# Tuning a nanobody against a winged helix-turn-helix regulator

The target is a winged helix-turn-helix transcriptional regulator from Actinomycetes.

Target sequence: MVVKSREREKKTDRVFFALSDATRRDIVTQTLDRERSVSELGRLYPISLTAVQKHVEVLVDARLVSKHRSGREQLVRGEIEQLRRAHQLLDGLEALWRARLERFEDVLSETTRRESE

Starting nanobody, numbered sequentially along the chain: DVQLQESGGGSVQAGGSLTLSCTASGLVSRIARVGWYRQAPGKERELIATIFSDGSTLYKDSVQGRFIITRDNTGDNTKSTVTLQMNRLKPEDTAVYYCNTRLLGNSDETWGQGTRVTVSS

A model of the two together, with the target as the first chain:
């Protein structure tokens, strides 16, 4: 059993868990083009600052955002590289569905051709 | 580029209902979220309800269960209307209400001009 393989699976699970919440998806979006303080993020949502802070920690744990201190503030920045892992998995699943649709279309085309003969 | 027009404000007795509308026009398919804010006299503007592009909603505790935000995207791709149904209104709900949008991948906000709601005791 390879320890690296299990850790990759745990990282993938954390990314999908973090993205399963609409507030967390929006936090990632709001921090991709510029850093925002935790206080500023707290003002973007109608939930408590404590609830926003918990969302940020889930995103940090998934490495979808990074957090660093700047003066008296904690700044949050979205990290596009971790989104690539989730995108690649989803893109692979979509590619499987496309291949099945093409095979179905091929079967229908063969049936139509034989009926015309 | 999105333009916003709010409507539906007015005066109502405590316990009554009002429906606010925010119609967005332009590149409405790019809207990431629509929020309703309110500002009471002498107070800071506060976010009270949000609807995300996937239809998920969030509410401030003070309006949870009384206010309902919904979105209607039927028909025209160039317009989207978000409504805020406000029930069991209280005098402390008296404020100017603003809708606000933010586009996907864009940090800039668009604000409506505001619509006044007055709730009498």
């Amino acid at each position: 059993m390879v320890v690296k393989s299990r850790e990759r699976e745990k990282k993938t699970d954390r990314v999908f868990f973090a993205l399963s919440d609409a507030t967390r998806r929006d936090i990632v979006t709001q921090t991709l083009d510029r850093e925002r303080s935790v206080s500023e993020l707290g003002r973007l949502y109608p939930i408590s600052l404590t609830a926003v802070q918990k969302h940020v920690e889930v995103l940090v744990d998934a490495r979808l955002v990074s957090k660093h201190r700047s003066g008296r503030e904690q700044l949050v920045r979205g990290e596009i590289e971790q989104l690539r892992r989730a995108h690649q998995l989803l893109d692979g699943l979509e590619a499987l569905w496309r291949a099945r649709l093409e095979r179905f279309e091929d079967v229908l085309s063969e049936t139509t051709r034989r009926e015309s003969e | 580029d999105v333009q916003l027009q709010e409507s539906g404000g007015g005066s109502v007795q405590a316990g009554g209902s009002l429906t606010l509308s925010c119609t967005a026009s332009g590149l409405v398919s790019r809207i990431a979220r629509v929020g309703w804010y309110r500002q009471a006299p002498g107070k800071e503007r506060e976010l009270i309800a949000t609807i995300f592009s996937d239809g998920s909603t969030l509410y401030k505790d003070s309006v949870q269960g009384r206010f309902i935000i919904t979105r209607d995207n039927t028909g025209d791709n160039t317009k989207s209307t978000v409504t805020l149904q406000m029930n069991r209104l209280k005098p402390e709900d008296t404020a100017v209400y603003y809708c606000n949008t933010r586009l996907l991948g864009n940090s800039d906000e668009t604000w409506g001009q505001g619509t006044r709601v007055t709730v009498s005791s």

All structures and binding outcomes here come from computation rather than measurement.

## Mutant 1: T50V+L58Y

T50V+L58Y was disfavored by the calculation relative to the starting design, the first template. In the nanobody's CDR2, Thr50 had grazed target Pro46, while Leu58 packed against target Pro46 and Ile47. The mutant had no reliable pose, so its contacts are unknown. Tyrosine may have been too bulky for that nonpolar loop, though valine could also have contributed.

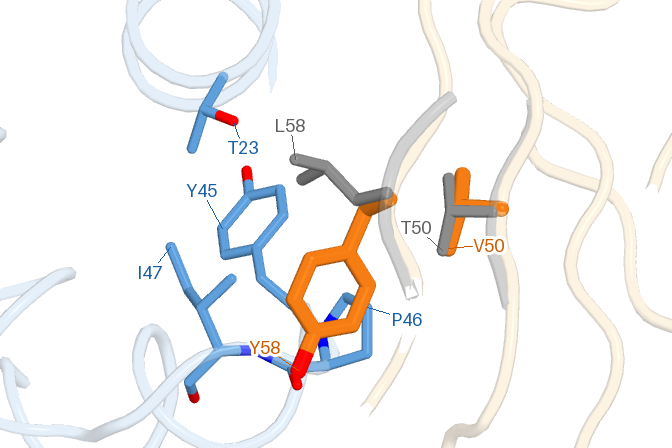
T50V and L58Y, overlaid on the template's pose near target Tyr45, Pro46 and Ile47, with old side chains gray, new ones orange and target residues blue. Each close-up shows one of several predicted models, with close polar atoms joined by dashes; the text goes by what most predictions agree on, which may be fewer bonds.

## Mutant 2: R33T+T50Y

With R33T+T50Y, the nanobody was less likely to bind, by the model. Its CDR1 residue Arg33 had hydrogen-bonded to the backbone of target Leu44, a reach that the short threonine probably could not match. Tyrosine also added a large ring where Thr50 had only brushed target Pro46. The model could not place this mutant with confidence.

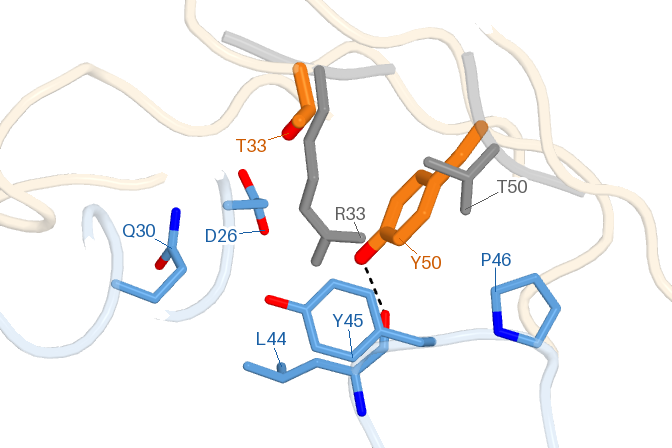
R33T and T50Y beside target Asp26, Leu44, Tyr45 and Pro46.

## Mutant 3: R33H+D54Q+S56M

The calculation disfavored R33H+D54Q+S56M. Two charged nanobody residues were replaced: Arg33, the partner of target Leu44, and CDR2's Asp54, which had formed a salt bridge with target Arg25. Methionine lengthened a side chain that had just reached target Ala22. With no dependable pose, the three effects could not be separated.

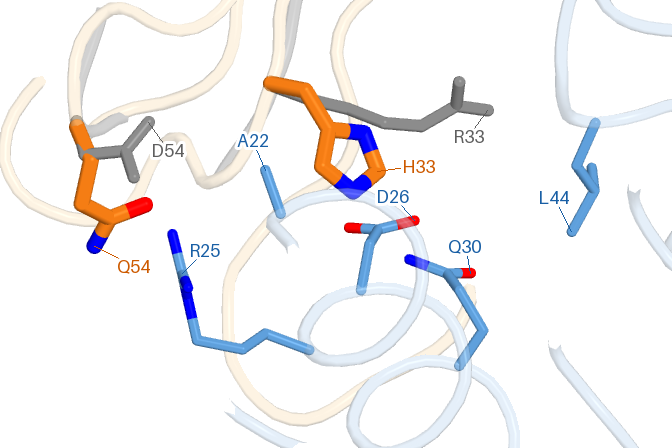
R33H and D54Q on the template's pose, near target Arg25, Asp26 and Leu44.

## Mutant 4: R33Q+F52L+S56L

R33Q+F52L+S56L also came out less likely to bind, by the model. The nanobody's Phe52, in CDR2, had rested on target Ala22, Asp26 and Tyr45, and leucine offers less surface than a flat ring. Glutamine can donate hydrogen bonds but lacks the length and charge of Arg33, while Leu56 added bulk near target Ala22. No convincing complex emerged.

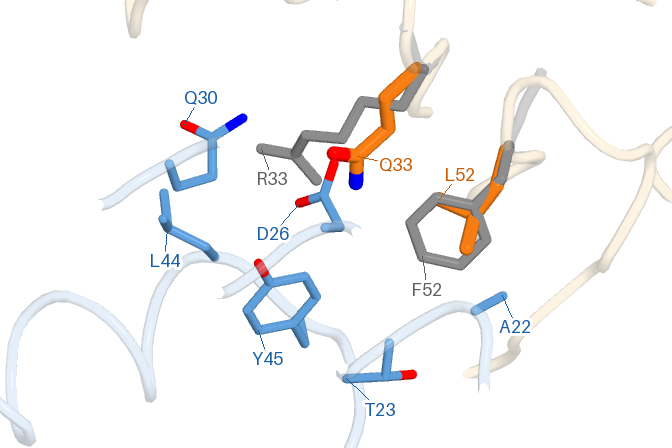
F52L and R33Q overlaid on the template's pose, with target Ala22, Asp26, Leu44 and Tyr45.

## Mutant 5: L58W+S107W

L58W+S107W was disfavored by the calculation. One tryptophan replaced the nanobody leucine lying on target Pro46 and Ile47. The other replaced Ser107 in CDR3, which had lightly touched target Arg34 and Arg36. The pose became uncertain, perhaps because one or both sites lacked room for so large a ring.

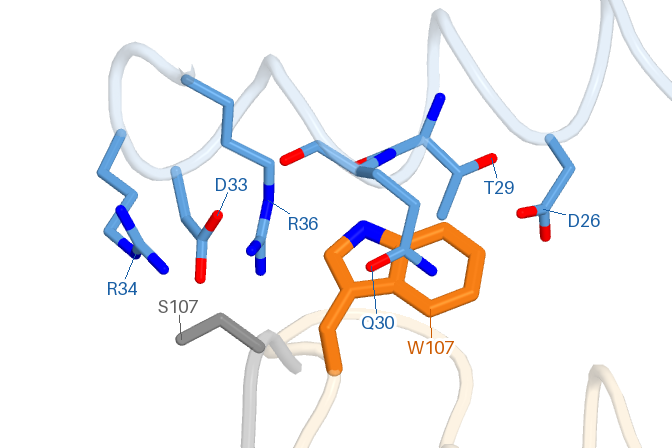
S107W laid onto the template's pose, near target Asp33, Arg34 and Arg36.

## Mutant 6: F52Y+L58I

By the model, F52Y+L58I made binding less likely. Both substitutions are conservative: one adds a hydroxyl to the nanobody ring against target Ala22, Asp26 and Tyr45, and the other moves a branch in the side chain against target Pro46 and Ile47. Even so, the model found no trustworthy arrangement, suggesting that at least one site is particular about its occupant.

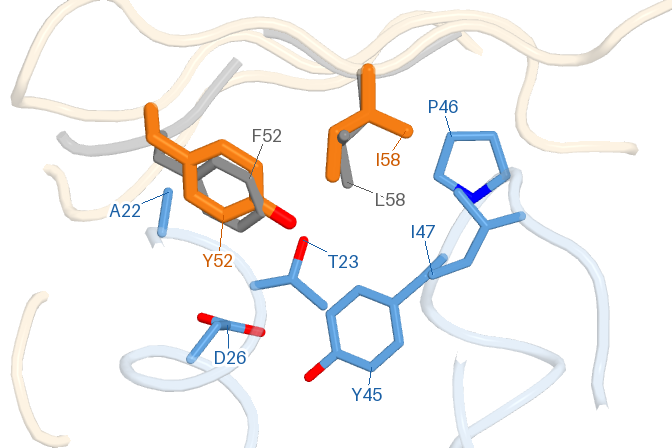
F52Y and L58I with target Ala22, Asp26, Tyr45, Pro46 and Ile47.

## Mutant 7: S56D+L58Q+Y59G

The calculation went against S56D+L58Q+Y59G. Aspartate put a charge where nanobody Ser56 had skimmed target Ala22, and glutamine made the residue covering target Pro46 and Ile47 polar. Tyr59 of CDR2 had only grazed target Pro46, but glycine there may have loosened the backbone. No reliable pose was available to distinguish these explanations.

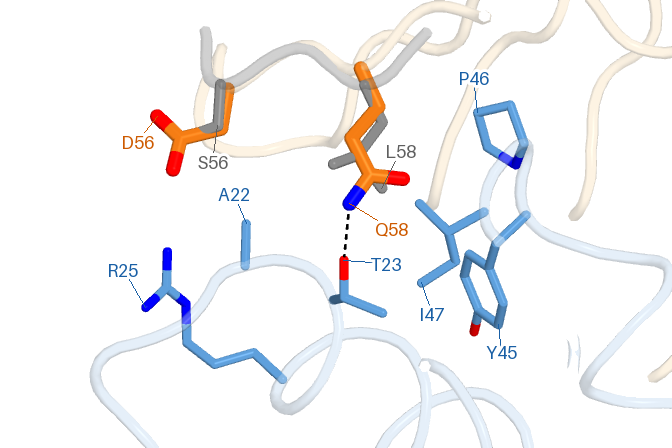
L58Q and S56D near target Ala22, Arg25, Pro46 and Ile47.

## Mutant 8: Y59F+E109Y

Y59F+E109Y was about as likely to bind as the template, by the model. The nanobody's Phe59 brushed target Pro46 just as tyrosine had. In CDR3, Glu109 had made no consistent contact, whereas Tyr109 packed against target Leu44. That added contact brought no evident net gain, and the starting design remained the template.

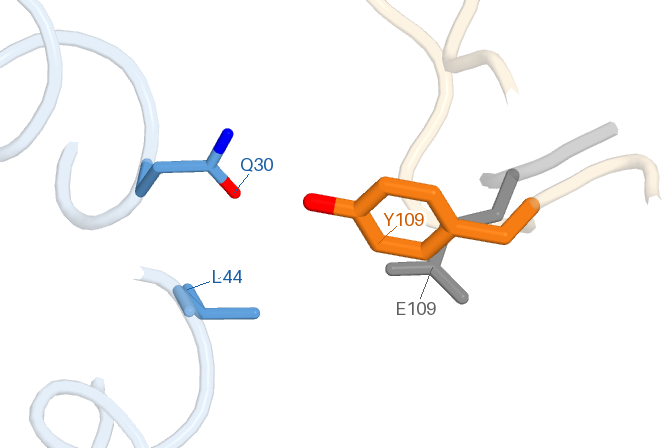
E109Y beside target Gln30 and Leu44.

## Mutant 9: R33F+Y59W

R33F+Y59W was disfavored by the calculation. Phenylalanine cannot supply the side-chain hydrogen bond that nanobody Arg33 had made to the backbone of target Leu44. Tryptophan enlarged a residue only marginally in touch with target Pro46. The lost bond is a plausible cause, but the mutant could not be placed well enough to tell.

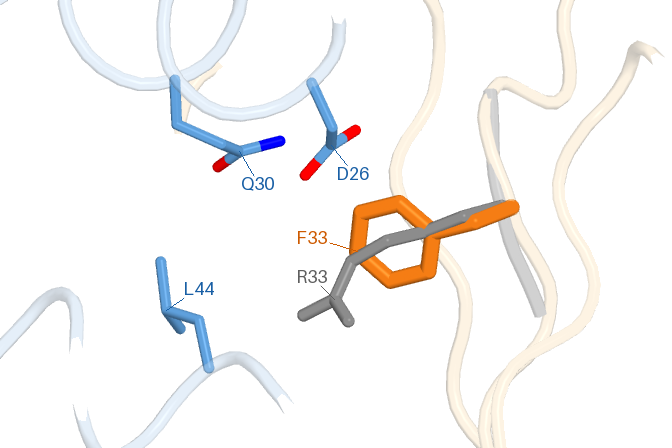
R33F superimposed on the template's pose, near target Asp26, Gln30 and Leu44.

## Mutant 10: T50I+R102Q

T50I+R102Q was more likely to bind, by the model, and became the template. Where nanobody Thr50 had barely reached target Pro46, the larger, nonpolar Ile50 packed on both Tyr45 and Pro46. In CDR3, Arg102 had sat close to target Arg36, positive charge beside positive charge. Neutral Gln102 removed that pairing and hydrogen-bonded to target Gln30. Better packing and less repulsion may both have helped.

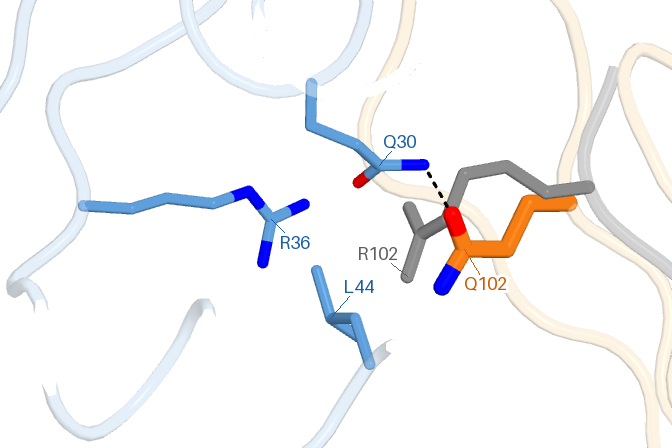
R102Q with target Gln30, Arg36 and Leu44.

## Mutant 11: R33I+Y59V+N106Y

The calculation strongly disfavored R33I+Y59V+N106Y. In the new template, nanobody Arg33 formed a salt bridge with target Asp26, besides packing on target Leu44 and bonding to its backbone. Isoleucine can make neither polar interaction. Tyr59 and CDR3's Asn106 had only glancing contacts, with target Pro46 and Asp33 respectively, so position 33 is the likeliest suspect, although the mutant's pose was unresolved.

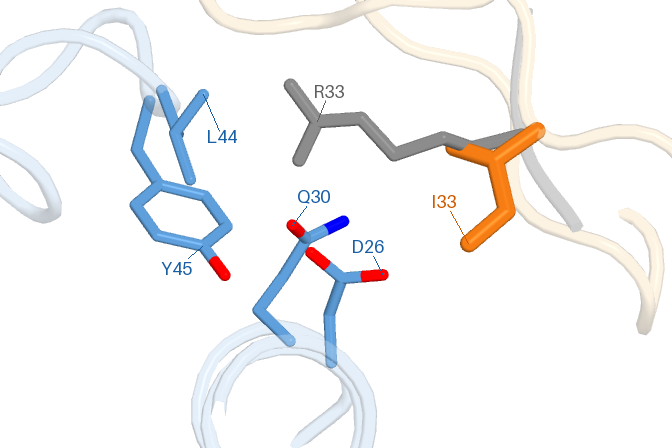
R33I on the template's pose, beside target Asp26, Leu44 and Tyr45.

## Mutant 12: R33Y+L58Y

R33Y+L58Y left the nanobody much less likely to bind, by the model. One tyrosine removed the positive charge facing target Asp26. The other replaced Leu58, which now lay across target Tyr45, Pro46 and Ile47. No credible complex was found, possibly because a charge pair and a close nonpolar fit were disturbed together.

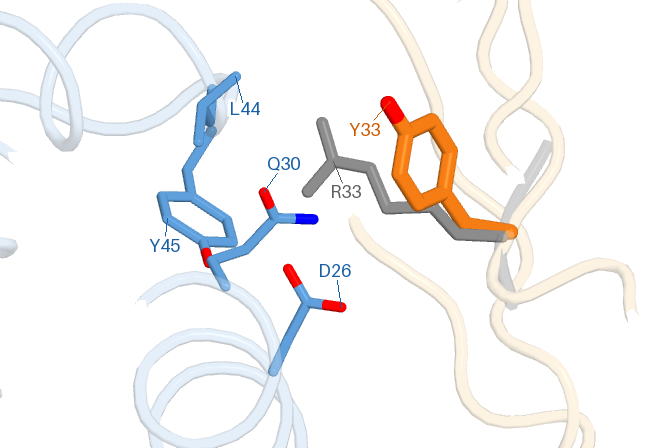
R33Y overlaid on the template's pose, with target Asp26, Gln30 and Leu44.

## Mutant 13: L58A+Y59P

L58A+Y59P was disfavored by the calculation. The nanobody's Leu58 had covered target Tyr45, Pro46 and Ile47, but Ala58 only just reached Pro46. Pro59 kept tyrosine's faint contact with that same target proline. The lost packing offers a natural explanation, though proline may also have strained the nanobody's backbone.

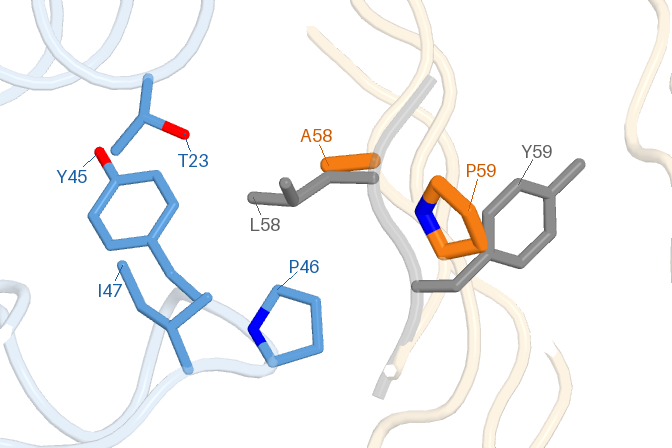
L58A and Y59P next to target Tyr45, Pro46 and Ile47.

## Mutant 14: R33Y+S107G

By the model, R33Y+S107G was far less likely to bind. Tyrosine again took away the nanobody's charge opposite target Asp26, and glycine removed the side chain of Ser107, a residue that hydrogen-bonded to target Arg34 in this template. The pose was again uncertain. Two large setbacks sharing R33Y pointed toward that substitution without isolating it.

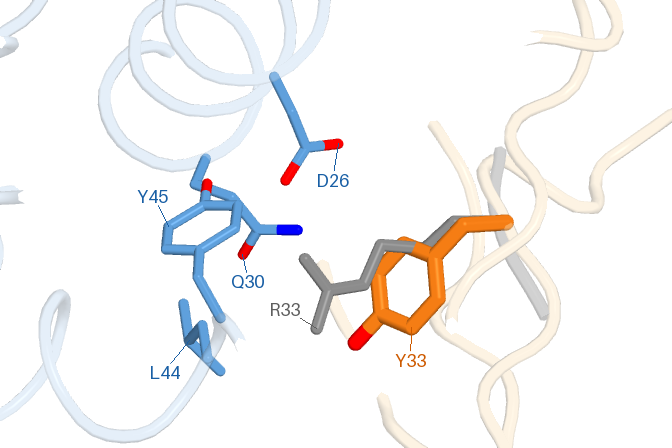
R33Y placed on the template's pose, near target Asp26, Leu44 and Tyr45.

## Mutant 15: D54E+L58F+Y59F

D54E+L58F+Y59F was heavily disfavored by the calculation. Glutamate kept the charge with which nanobody Asp54 had paired with target Arg25, but on a longer side chain. Phe58 introduced a rigid ring where leucine had fitted against target Tyr45, Pro46 and Ile47. The model settled on no clear pose. Since Y59F had appeared harmless in mutant 8, the other two substitutions are more suspect.

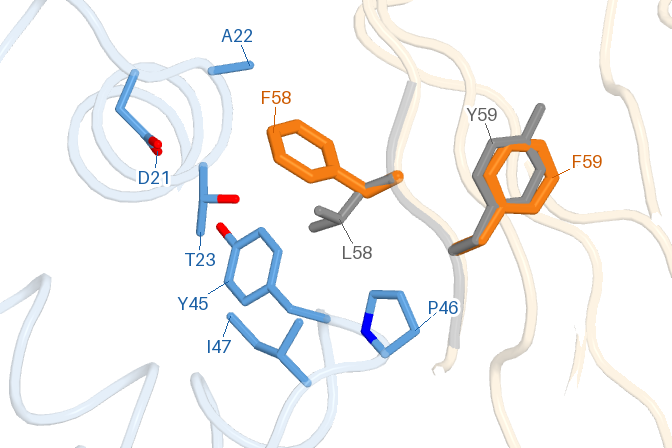
L58F and Y59F laid onto the template's pose, with target Thr23, Tyr45, Pro46 and Ile47.

## Mutant 16: R33K+Y59W

The calculation favored R33K+Y59W, which became the template. The nanobody's Lys33 gave up arginine's contacts with target Leu44, but kept the salt bridge to target Asp26 and packed against that residue too. This suggests that the positive charge mattered more than the backbone hydrogen bond. Trp59 lightly touched target Ile47 as well as Pro46. Its acceptance here cast further suspicion on R33F in mutant 9, although the templates differed.

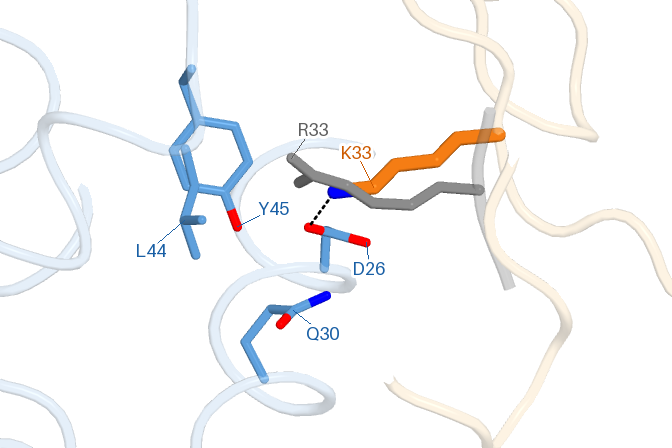
R33K beside target Asp26, Gln30, Leu44 and Tyr45.

## Mutant 17: D54G+L104R+S107T

D54G+L104R+S107T was more likely to bind, by the model, and took over as the template. Nanobody Ser107 had no stable contact in the preceding design, whereas Thr107, with a methyl as well as a hydroxyl, packed on target Gln30 and hydrogen-bonded to target Asp33. The nanobody's framework Leu47 also gained packing on target Leu44.

Gly54 gave up the salt bridge to target Arg25, which was apparently dispensable, and CDR3 position 104 made no lasting contact as leucine or arginine. Threonine offers the most visible explanation, but it was not tested alone.

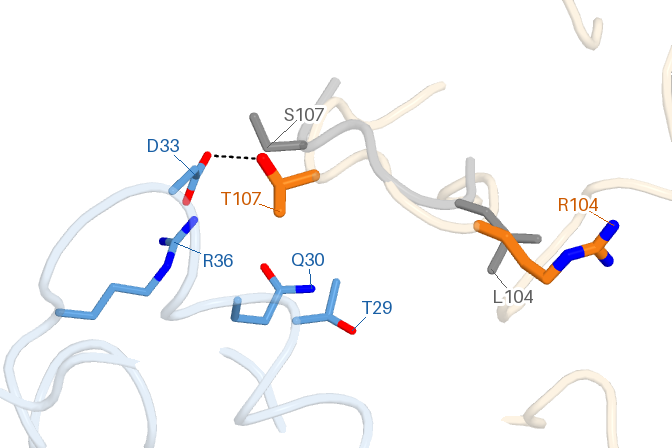
S107T and L104R with target Thr29, Gln30, Asp33 and Arg36.

## Mutant 18: I50F+W59M

I50F+W59M made binding much less likely, by the model. The nanobody's Phe50 still packed on target Tyr45 and Pro46, while Met59 grazed target Pro46 but no longer Ile47. Nanobody Leu47 also lost its contact with target Leu44. The larger ring may have nudged the partners out of register, but these modest contact changes do not fully explain so large a drop.

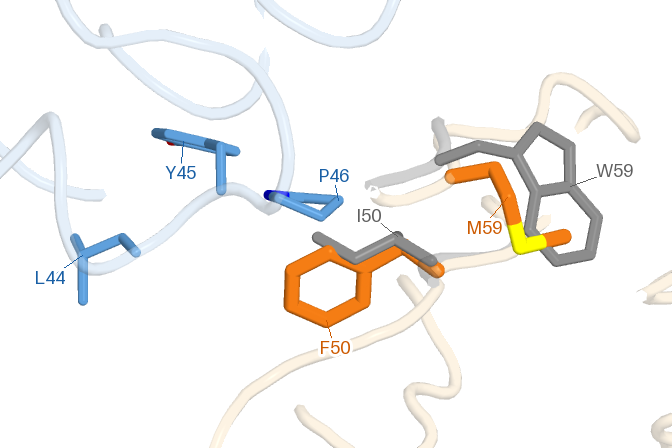
I50F and W59M near target Leu44, Tyr45 and Pro46.

## Mutant 19: F52A+T107Y

The calculation weighed strongly against F52A+T107Y. Alanine removed the nanobody ring that had covered target Ala22, Thr23 and Asp26. Tyrosine replaced the compact Thr107, which had fitted against target Gln30 and bonded to target Asp33. No reliable pose remained, and either a gap at the first site or crowding at the second could be responsible.

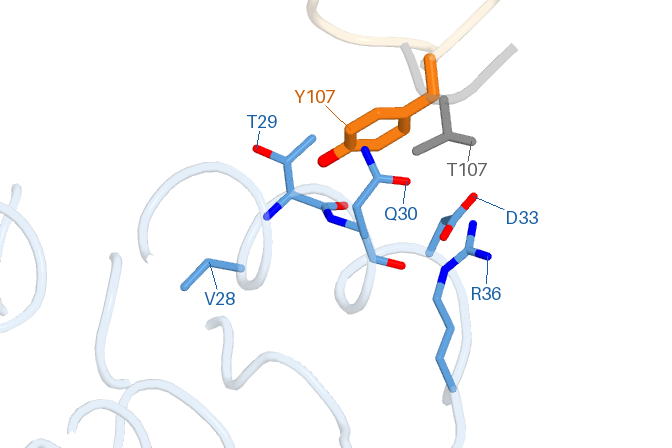
T107Y overlaid on the template's pose, near target Thr29, Gln30 and Asp33.

## The final design and what the target wants

The best design was mutant 17, carrying R33K+T50I+D54G+Y59W+R102Q+L104R+S107T. The calculation favored it by a wide margin over the start, and its interface was predicted with moderate confidence.

Final sequence: DVQLQESGGGSVQAGGSLTLSCTASGLVSRIAKVGWYRQAPGKERELIAIIFSGGSTLWKDSVQGRFIITRDNTGDNTKSTVTLQMNRLKPEDTAVYYCNTQLRGNTDETWGQGTRVTVSS

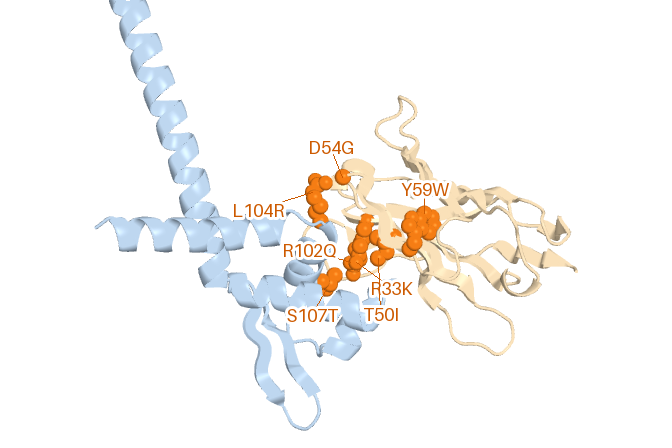
The final complex, with the target pale blue, the nanobody pale orange and side chains that differ from the start as orange spheres.

The predictions favor medium-sized aliphatic side chains against the target's stretch from Leu44 to Ile47, supplied by nanobody Leu47, Ile50 and Leu58. Beside them, the nanobody's Phe52 covers target Ala22, Thr23 and Asp26. Every mutant that replaced Phe52 or Leu58 was disfavored, even with a similar residue, though each also carried other substitutions.

Around that packing, the predictions favor a positive charge at nanobody position 33 to meet target Asp26, with lysine in the best design. They also favor neutral polar residues in CDR3: Gln102 to hydrogen-bond with target Gln30, and the small Thr107 to pack on target Gln30 and bond with target Asp33. The salt bridge to target Arg25 appears optional.

On the same computed evidence, a binder should avoid losing the charge at position 33, placing a positive residue at 102 beside target Arg36, shrinking the side chains at 52 or 58, and putting aromatic rings at 50, 58 or 107.